# Side-chain changes in a minibinder against an IS200-like transposase domain

The starting design was a 69-residue minibinder with three helices, modelled against a bacterial transposase IS200-like domain-containing protein.

Target sequence: MPNGPRLLLENVCYHIITRGNQRQLVFKDLKDYQEYLDRLRKYKKKYDFLLYGYCLMPNHVHMVGEITPASNLSAFMRALLRSYTAYFNRKYKKEGHLWQGRFKSKIIIKDRYLFDCINYIEANPIKANMVNNIHEYKWSSYSERVLGETGKERIVNDLTMRDEGTVS

Starting design: MPYTKDDLRRLYDEHRDEWYEFRRKFKERGGVSYDDDWDDDLFLDNALFFIAKKYMGFDSYEEFLDWDR

The predicted pose of the binder on its target:
């Protein structure tokens, strides 16, 4: 079935979750968030990961994006997580694993669910009862994608949504 | 904080219907064709902070997570 595997690779995104070991904070101050984003920018470029949405929660991270071939997802995530762990452990004088296990991922059918997934990810601070409105949280892709707030280089890849009718 | 983790467990058991109602209203607000509860540990963290903020005087998610770990 050459048609099946190639179609899946071209029409899938990954919703990715990583979280702190033993429920600990992975971001403790503003610099920690920025250091994670700097590394995300570096490794998404290196592995050609197209990032469509993210939210950096104090104890976990959500991302949605796509990468080809699918086997590169693990390599990308390993590089990103190891790099941030080295920074975090040096700064806070810790040893061992910052992240609980490997990353978790869920396949998203891009044409059907990507926009919903981005909205879900960006709404996590509301779901977690941290803020009342999405724009109040600075460490999500909403700031760049919707508000245009880019203090540094952009990190989110643009996606062109279909005309406002009909795509679900 | 004067509260213990046993207090949090008791308050959750007593008031968890309020968390489920908040979650239901969140799903109704306009974002919920996508299933968002696929990680049980994150669901629990959100549920416990909802209770802790309302009944135990926590002001922020970070404050709660520091206390609970």
């Amino acid at each position: 079935m050459p048609n099946g595997p190639r179609l899946l690779l071209e029409n899938v995104c990954y919703h990715i979750i990583t979280r702190g070991n033993q429920r600990q904070l992975v971001f403790k101050d503003l610099k920690d968030y920025q250091e994670y984003l700097d590394r995300l920018r570096k490794y998404k470029k290196k592995y050609d990961f197209l990032l469509y949405g993210y939210c950096l929660m104090p104890n976990h991270v959500h991302m949605v994006g796509e990468i080809t071939p699918a086997s590169n997802l693990s390599a990308f995530m390993r590089a990103l997580l190891r790099s941030y762990t080295a920074y975090f452990n040096r700064k806070y004088k810790k040893e061992g694993h910052l992240w609980q296990g490997r990353f978790k991922s869920k396949i998203i059918i891009k044409d059907r669910y990507l926009f919903d997934c981005i909205n879900y990810i960006e709404a996590n601070p509301i779901k977690a009862n941290m803020v009342n409105n999405i724009h109040e949280y600075k460490w999500s892709s909403y700031s760049e994608r919707v508000l245009g707030e880019t203090g540094k280089e952009r990190i989110v890849n643009d996606l062109t949504m279909r005309d406002e009718g009909t795509v679900s | 904080m004067p509260y213990t983790k046993d207090d949090l467990r008791r308050l959750y058991d007593e008031h968890r219907d309020e968390w489920y109602e908040f979650r239901r209203k969140f799903k109704e607000r306009g974002g919920v064709s996508y299933d968002d509860d696929w990680d049980d540990d994150l669901f629990l963290d959100n549920a416990l902070f909802f209770i802790a903020k309302k009944y135990m005087g926590f002001d922020s998610y970070e404050e709660f997570l520091d206390w609970d770990r």

In the binder's first helix, F26 rested on target A123, I126 and K127. The following loop set Y34 and W38 against the target's strands around H15. Acidic residues in this loop and the second helix faced target R19, R23, K104 and K127, while the third helix lay across target L25, P58, N59 and M130.

All structures, and all judgments of stronger, weaker or unchanged binding, were computed rather than measured. Each mutant was made from the best design so far and ranked against it, and its changes were carried forward only if it ranked higher.

## F49S

F49S replaced a second-helix phenylalanine that lay against target N129. The mutant's predicted affinity fell below that of the starting design. It could not be placed reliably on the target, so its contacts were uncertain. The ring may both cover N129 and support the binder's fold, which a small polar serine would do poorly.

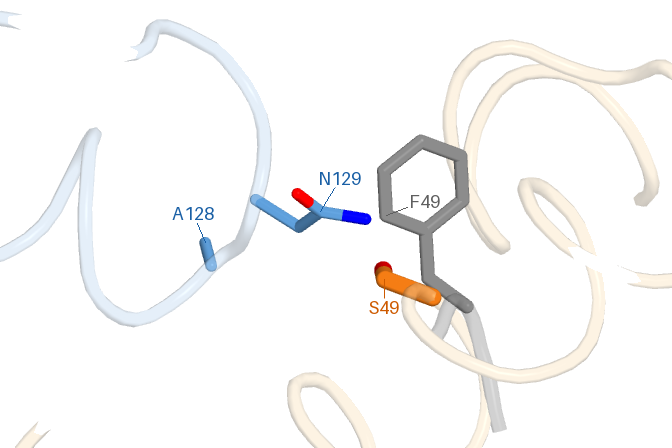
F49S near target A128 and N129, with the mutant overlaid on the earlier pose, the old side chain in gray, the new one in orange and target residues in blue. Only one of the repeated predictions is pictured each time, with dashes for its possible hydrogen bonds; some don't hold up in repeat predictions, and the text doesn't count them.

## D45L

Binder D45, in the second helix, formed a salt bridge with target R23 and a hydrogen bond to N59. D45L was predicted to be a worse binder, and no dependable bound arrangement emerged. Leucine can make neither interaction, which probably left it ill suited to this polar patch.

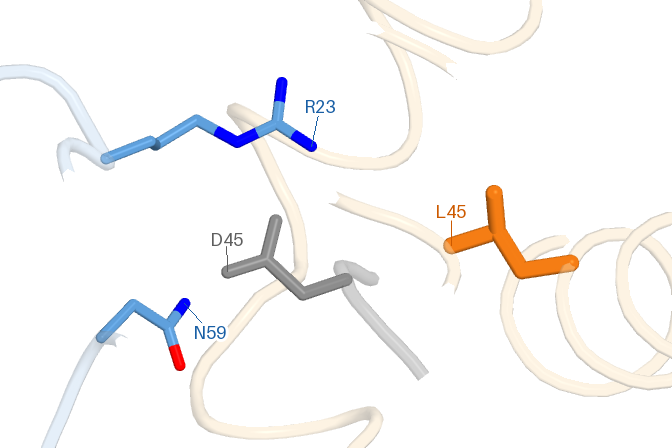
D45L near target R23 and N59, with the mutant overlaid on the earlier pose.

## D68L

D68L removed a third-helix carboxylate that also paired with target R23. In this mutant, the modelled interaction with the target was about preserved, and the starting design was retained. L68 found no lasting partner, but binder D41 now paired with target R23, possibly compensating for the lost charge.

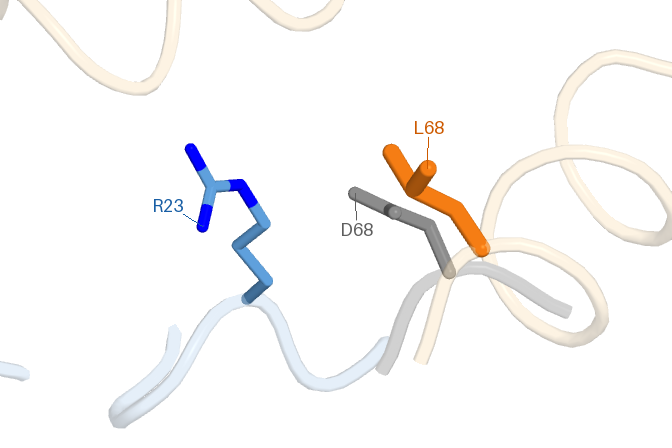
D68L beside target R23.

## F22Q

Binder F22, in the first helix, only grazed target I126, K127 and N129. Carrying F22Q, the binder was expected to attach less firmly. Its position on the target became uncertain. Such light contacts hardly explain the loss, so the ring may also help hold the binder's helices together.

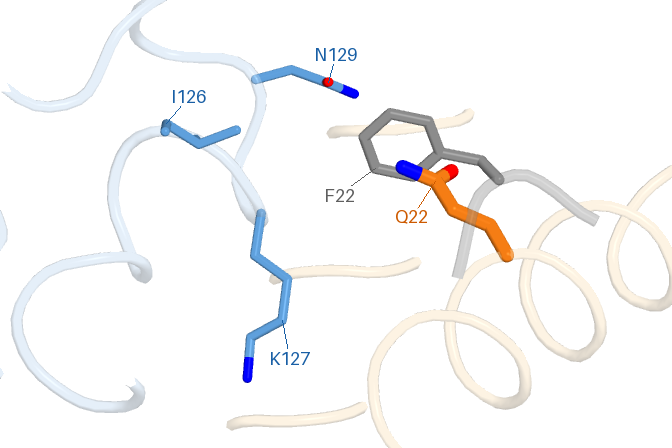
F22Q with target I126, K127 and N129.

## G30I

G30I added a side chain at a first-helix position that had no stable contact with the target. Predicted affinity rose above that of the starting design, making this mutant the best design so far. I30 packed against target Y120 and A123, plausibly burying a nonpolar surface that glycine left open. Nearby, binder R29 gained a hydrogen bond to the backbone of target N132, although some second-helix contacts were lost.

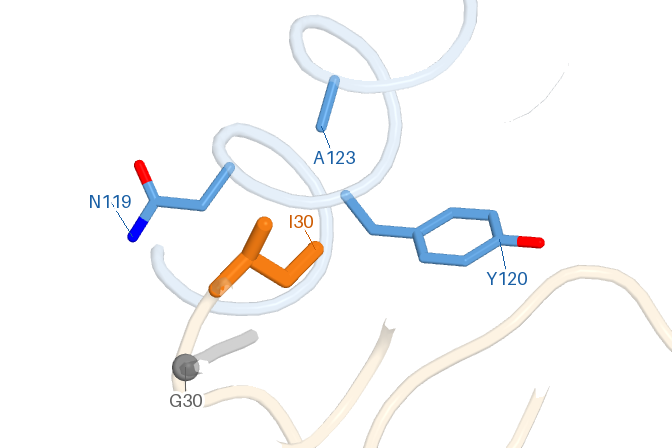
G30I with target N119, Y120 and A123.

## F26Y

F26Y added a hydroxyl to the first-helix ring, which in the G30I design touched target Y120, A123, I126 and K127. The mutant was computed to be a poorer binder. Y26 hydrogen-bonded to the backbone of A123 but kept its packing only against K127. The new bond apparently did not repay the lost nonpolar contact.

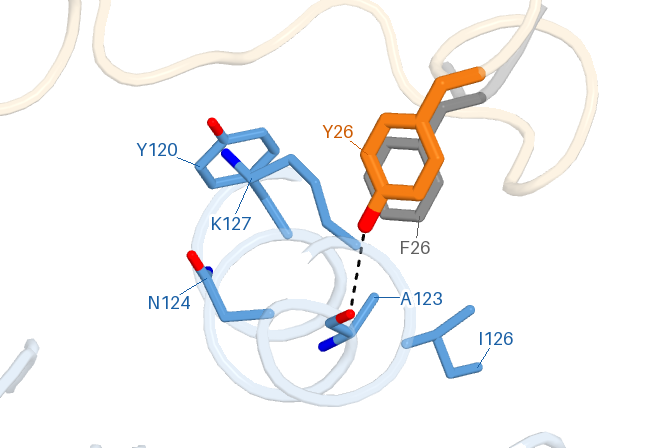
F26Y among target Y120, A123, N124, I126 and K127.

## Y61H

Binder Y61, in the third helix, lay against target P58, N59 and M130 and hydrogen-bonded to N59. In the Y61H mutant, the predicted interaction was weakened. H61 retained only the contact with M130, suggesting that the smaller, more polar ring could not span these target loops.

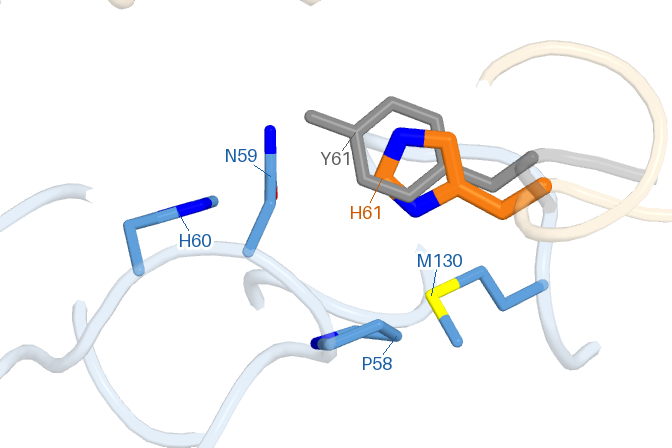
Y61H with target P58, N59, H60 and M130.

## E62A and D66E

E62A and D66E were made together in the third helix, where E62 touched target P58 and D66 had no regular partner. Carrying both, the binder was expected to attach more firmly, and they joined G30I in the best design so far. A62 and E66 each packed against target L25, and elsewhere binder D39 gained a salt bridge to target R19. A smaller residue at 62 and a longer one at 66 may have seated the helix better, but neither change was tested alone.

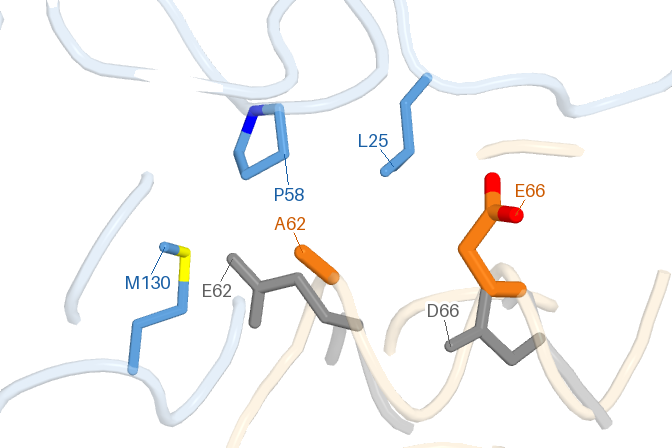
E62A and D66E with target L25, P58 and M130.

## D41Y

D41Y replaced a second-helix aspartate that lay against target R19 and formed a salt bridge with it. Computed affinity dropped below that of the best design so far. Y41 packed against target R19 and R23 without pairing charges, while binder D39 lost its bridge to target K104 and binder L42 lost contact with R19. The bulky ring probably disturbed its neighbors.

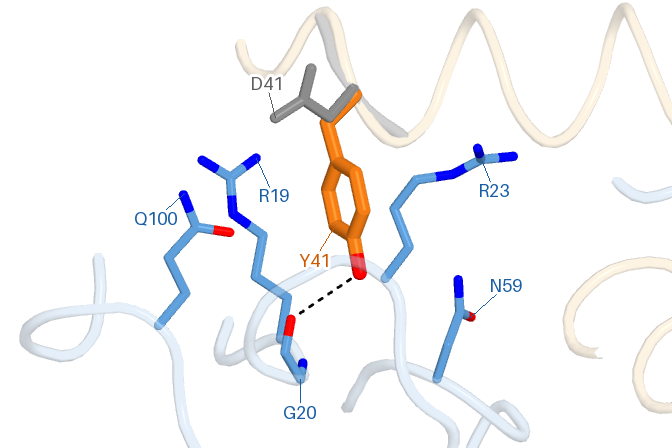
D41Y with target R19, G20, R23, N59 and Q100.

## F50Y

Binder F50, in the second helix, made only glancing contact with target N129. F50Y was predicted to be a roughly neutral change and was not kept. Y50 remained just as peripheral, so the added hydroxyl seemed to have little to gain or disrupt.

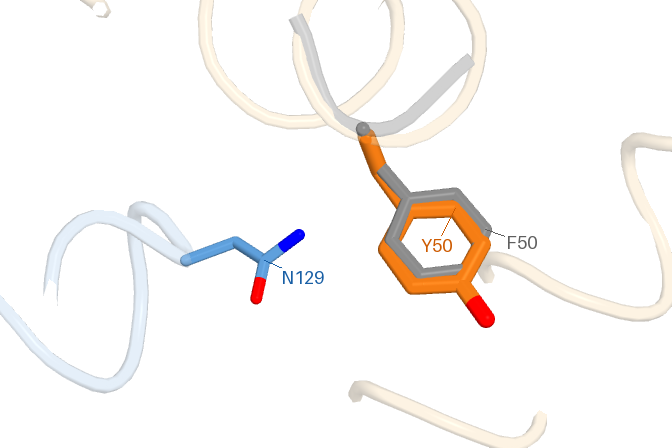
F50Y beside target N129.

## W38Y and D39Y

W38Y and D39Y altered the loop after the first helix. W38 had covered target H15, I17, K104, S105 and K106, and D39 had formed salt bridges with R19 and K104. The modelled interaction was about maintained, and neither change was carried forward. Y38 touched K104 and hydrogen-bonded to the backbone of S105, while Y39 lay against I17 and K104. The tyrosines may have shared the tryptophan's role, though their separate effects were unresolved.

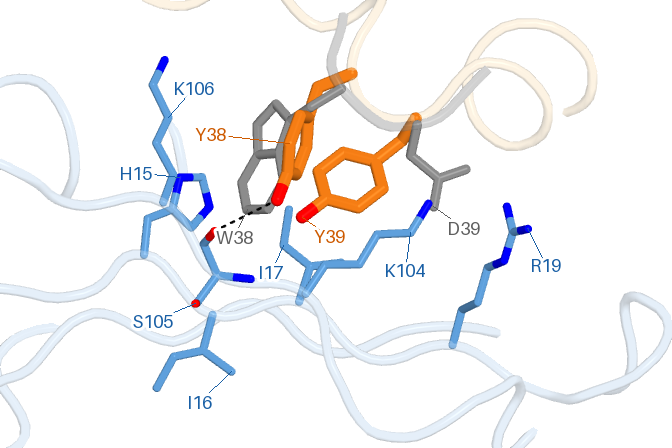
W38Y and D39Y with target H15, I17, R19, K104, S105 and K106.

## A62T

A62T enlarged the third-helix alanine that sat against target L25. With this change, the binder was expected to hold the target less firmly. T62 still touched L25, so the local contact did not explain the result. Distant contacts were both gained and lost, perhaps because threonine, which is branched and less suited to helices, shifted the binder's seating.

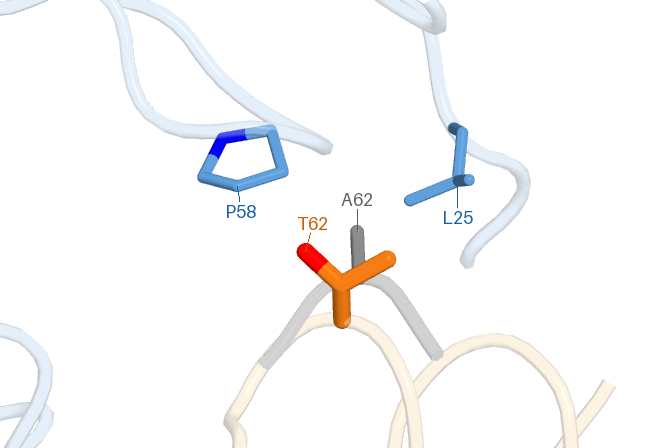
A62T with target L25 and P58.

## F26Y on the G30I, E62A and D66E background

F26Y was made again, this time where binder F26 contacted target A123, I126 and K127. The mutant's predicted affinity sank below that of the best design so far. Y26 packed only against K127, and binder D36 lost a hydrogen bond to target Y120. As before, the hydroxyl appeared to keep the ring from settling onto A123 and I126.

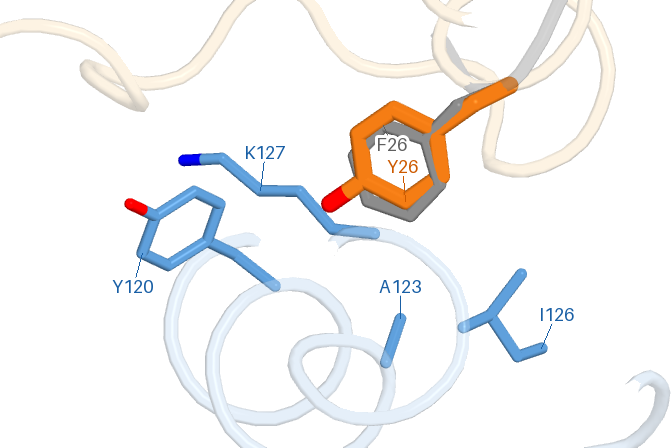
F26Y with target Y120, A123, I126 and K127.

## L42D

Binder L42, in the second helix, rested against target R19 and H60. L42D was predicted to be a better binder and became the best design so far. D42 formed salt bridges with target R19 and K127 and a hydrogen bond to H60. A carboxylate probably suited this positively charged site because it offered these polar groups a partner, whereas leucine could only cover them.

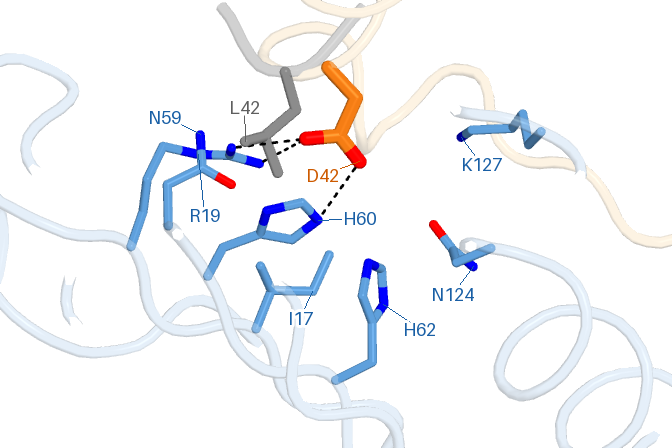
L42D among target I17, R19, N59, H60, H62, N124 and K127.

## R69Y

The binder's C-terminal R69 hydrogen-bonded to the backbone of target Q22 and touched Q24, while lying near the like charge of K94. In the R69Y mutant, the computed interaction was greatly weakened. Y69 instead packed against and hydrogen-bonded to target R23, which lost its salt bridge with binder D68. Since D68L had been tolerated earlier, losing the hold on Q22 and Q24 seemed the likelier cause.

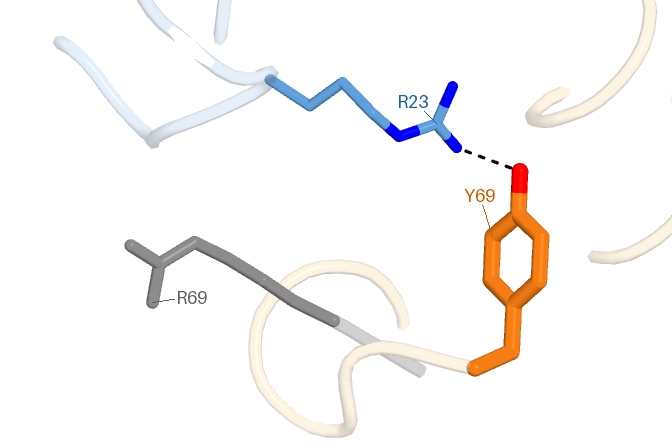
R69Y beside target R23, with the earlier binder overlaid on the new pose.

## F22T

F22T replaced the first-helix ring that by now leaned on target N129. Carrying it, the binder was expected to attach less tightly. T22 made no persistent target contact, and binder R29 and D41 lost their respective bonds to target N132 and R19. Together with F22Q, this suggested that a large nonpolar residue here helps position the surrounding interface.

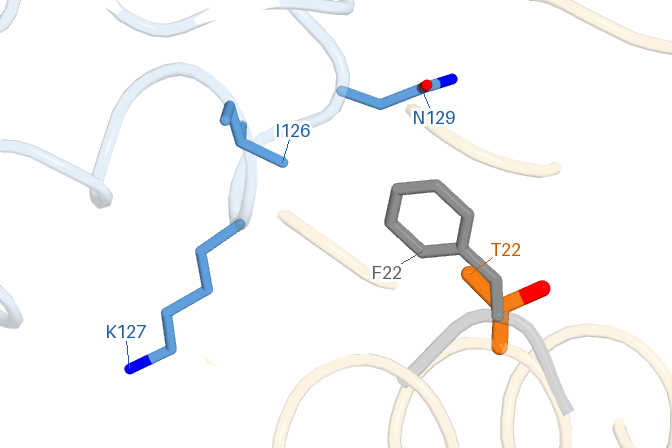
F22T with target I126, K127 and N129.

## F26I and F49G

F26I and F49G removed binder rings from the first and second helices. F26 had covered target A123, I126 and K127, and F49 had covered N129. Predicted affinity fell far below that of the best design so far, and the complex could not be modelled reliably. Either change could have contributed, as other replacements at both positions had fared poorly. Glycine may also have destabilized the second helix.

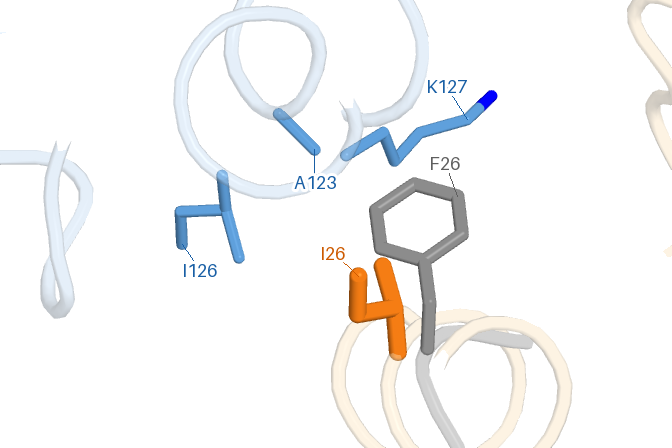
F26I with target A123, I126 and K127.

## Y34F and A62R

Binder Y34, in the long loop, hydrogen-bonded to target H15 and packed against H15, I108, D116, C117 and Y120. Binder A62 touched target L25 and P58. The mutant combining Y34F and A62R was predicted to be a much worse binder. F34 kept most of the packing but lost the hydrogen bond and the D116 contact. R62 kept L25, left P58 and hydrogen-bonded to the backbone of target K28. The missing hydroxyl, the bulk at 62 or both could have been responsible.

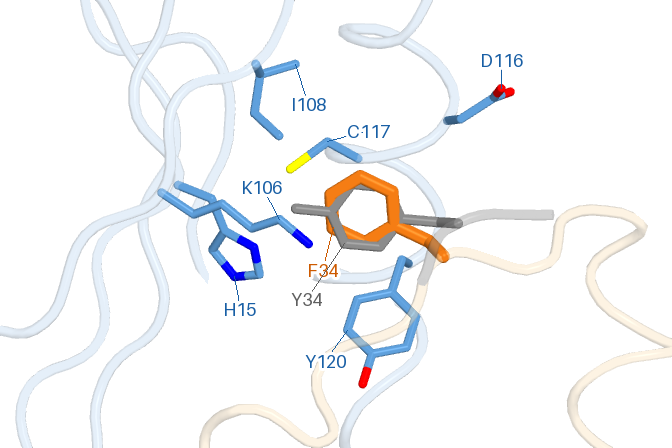
Y34F with target H15, K106, I108, D116, C117 and Y120.

## D41T

Binder D41 now lay against target R19 and formed salt bridges with R19 and K104. In the D41T mutant, the predicted interaction was essentially preserved, and the change was not adopted. T41 hydrogen-bonded to R19. With binder D42 also engaging that arginine, a small polar residue apparently sufficed, whereas tyrosine in the earlier background may have been too large.

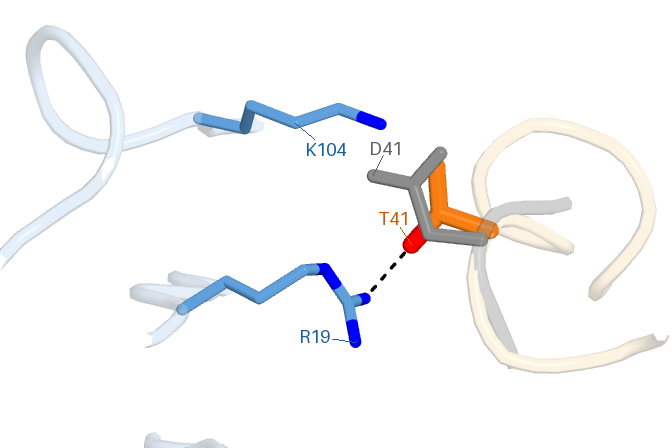
D41T with target R19 and K104.

## G30I, L42D, E62A and D66E together

The best design overall carried G30I, L42D, E62A and D66E. It ranked far above the starting design in predicted binding, and its interface was modelled with confidence.

Final design: MPYTKDDLRRLYDEHRDEWYEFRRKFKERIGVSYDDDWDDDDFLDNALFFIAKKYMGFDSYAEFLEWDR

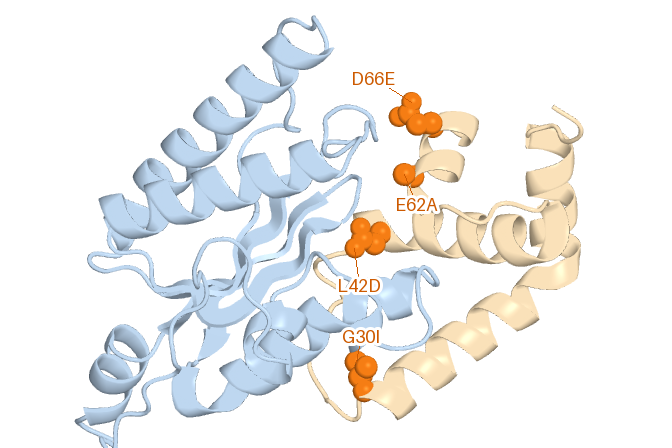
The final complex, with the target in pale blue, the binder in pale orange and the side chains that differ from the start as orange spheres.

## What the predictions favored for this target

Along the target surface from Y120 to N129, the predictions favored nonpolar binder side chains: phenylalanine at 22, 26 and 49, and isoleucine at 30. Across the target's strands, they were consistent with keeping tyrosine at binder 34 and an aromatic residue at 38, although neither position was changed alone.

The basic patch formed by target R19, R23 and K127 was best matched by aspartate at binder 42 and 45, each preferred over leucine. Charge mattered less at binder 41, which accepted threonine, and at 68, which accepted leucine. Near target L25, P58 and M130, the favored third helix had tyrosine at 61 and alanine at 62 together with glutamate at 66. Arginine at binder 69 held target Q22 and Q24 and was strongly preferred over tyrosine despite a nearby positive charge.

The predictions argued against smaller polar residues at binder 22, 49 and 61, a ring hydroxyl at 26, added bulk at 41 or 62, and leucine in place of the aspartates at 42 and 45.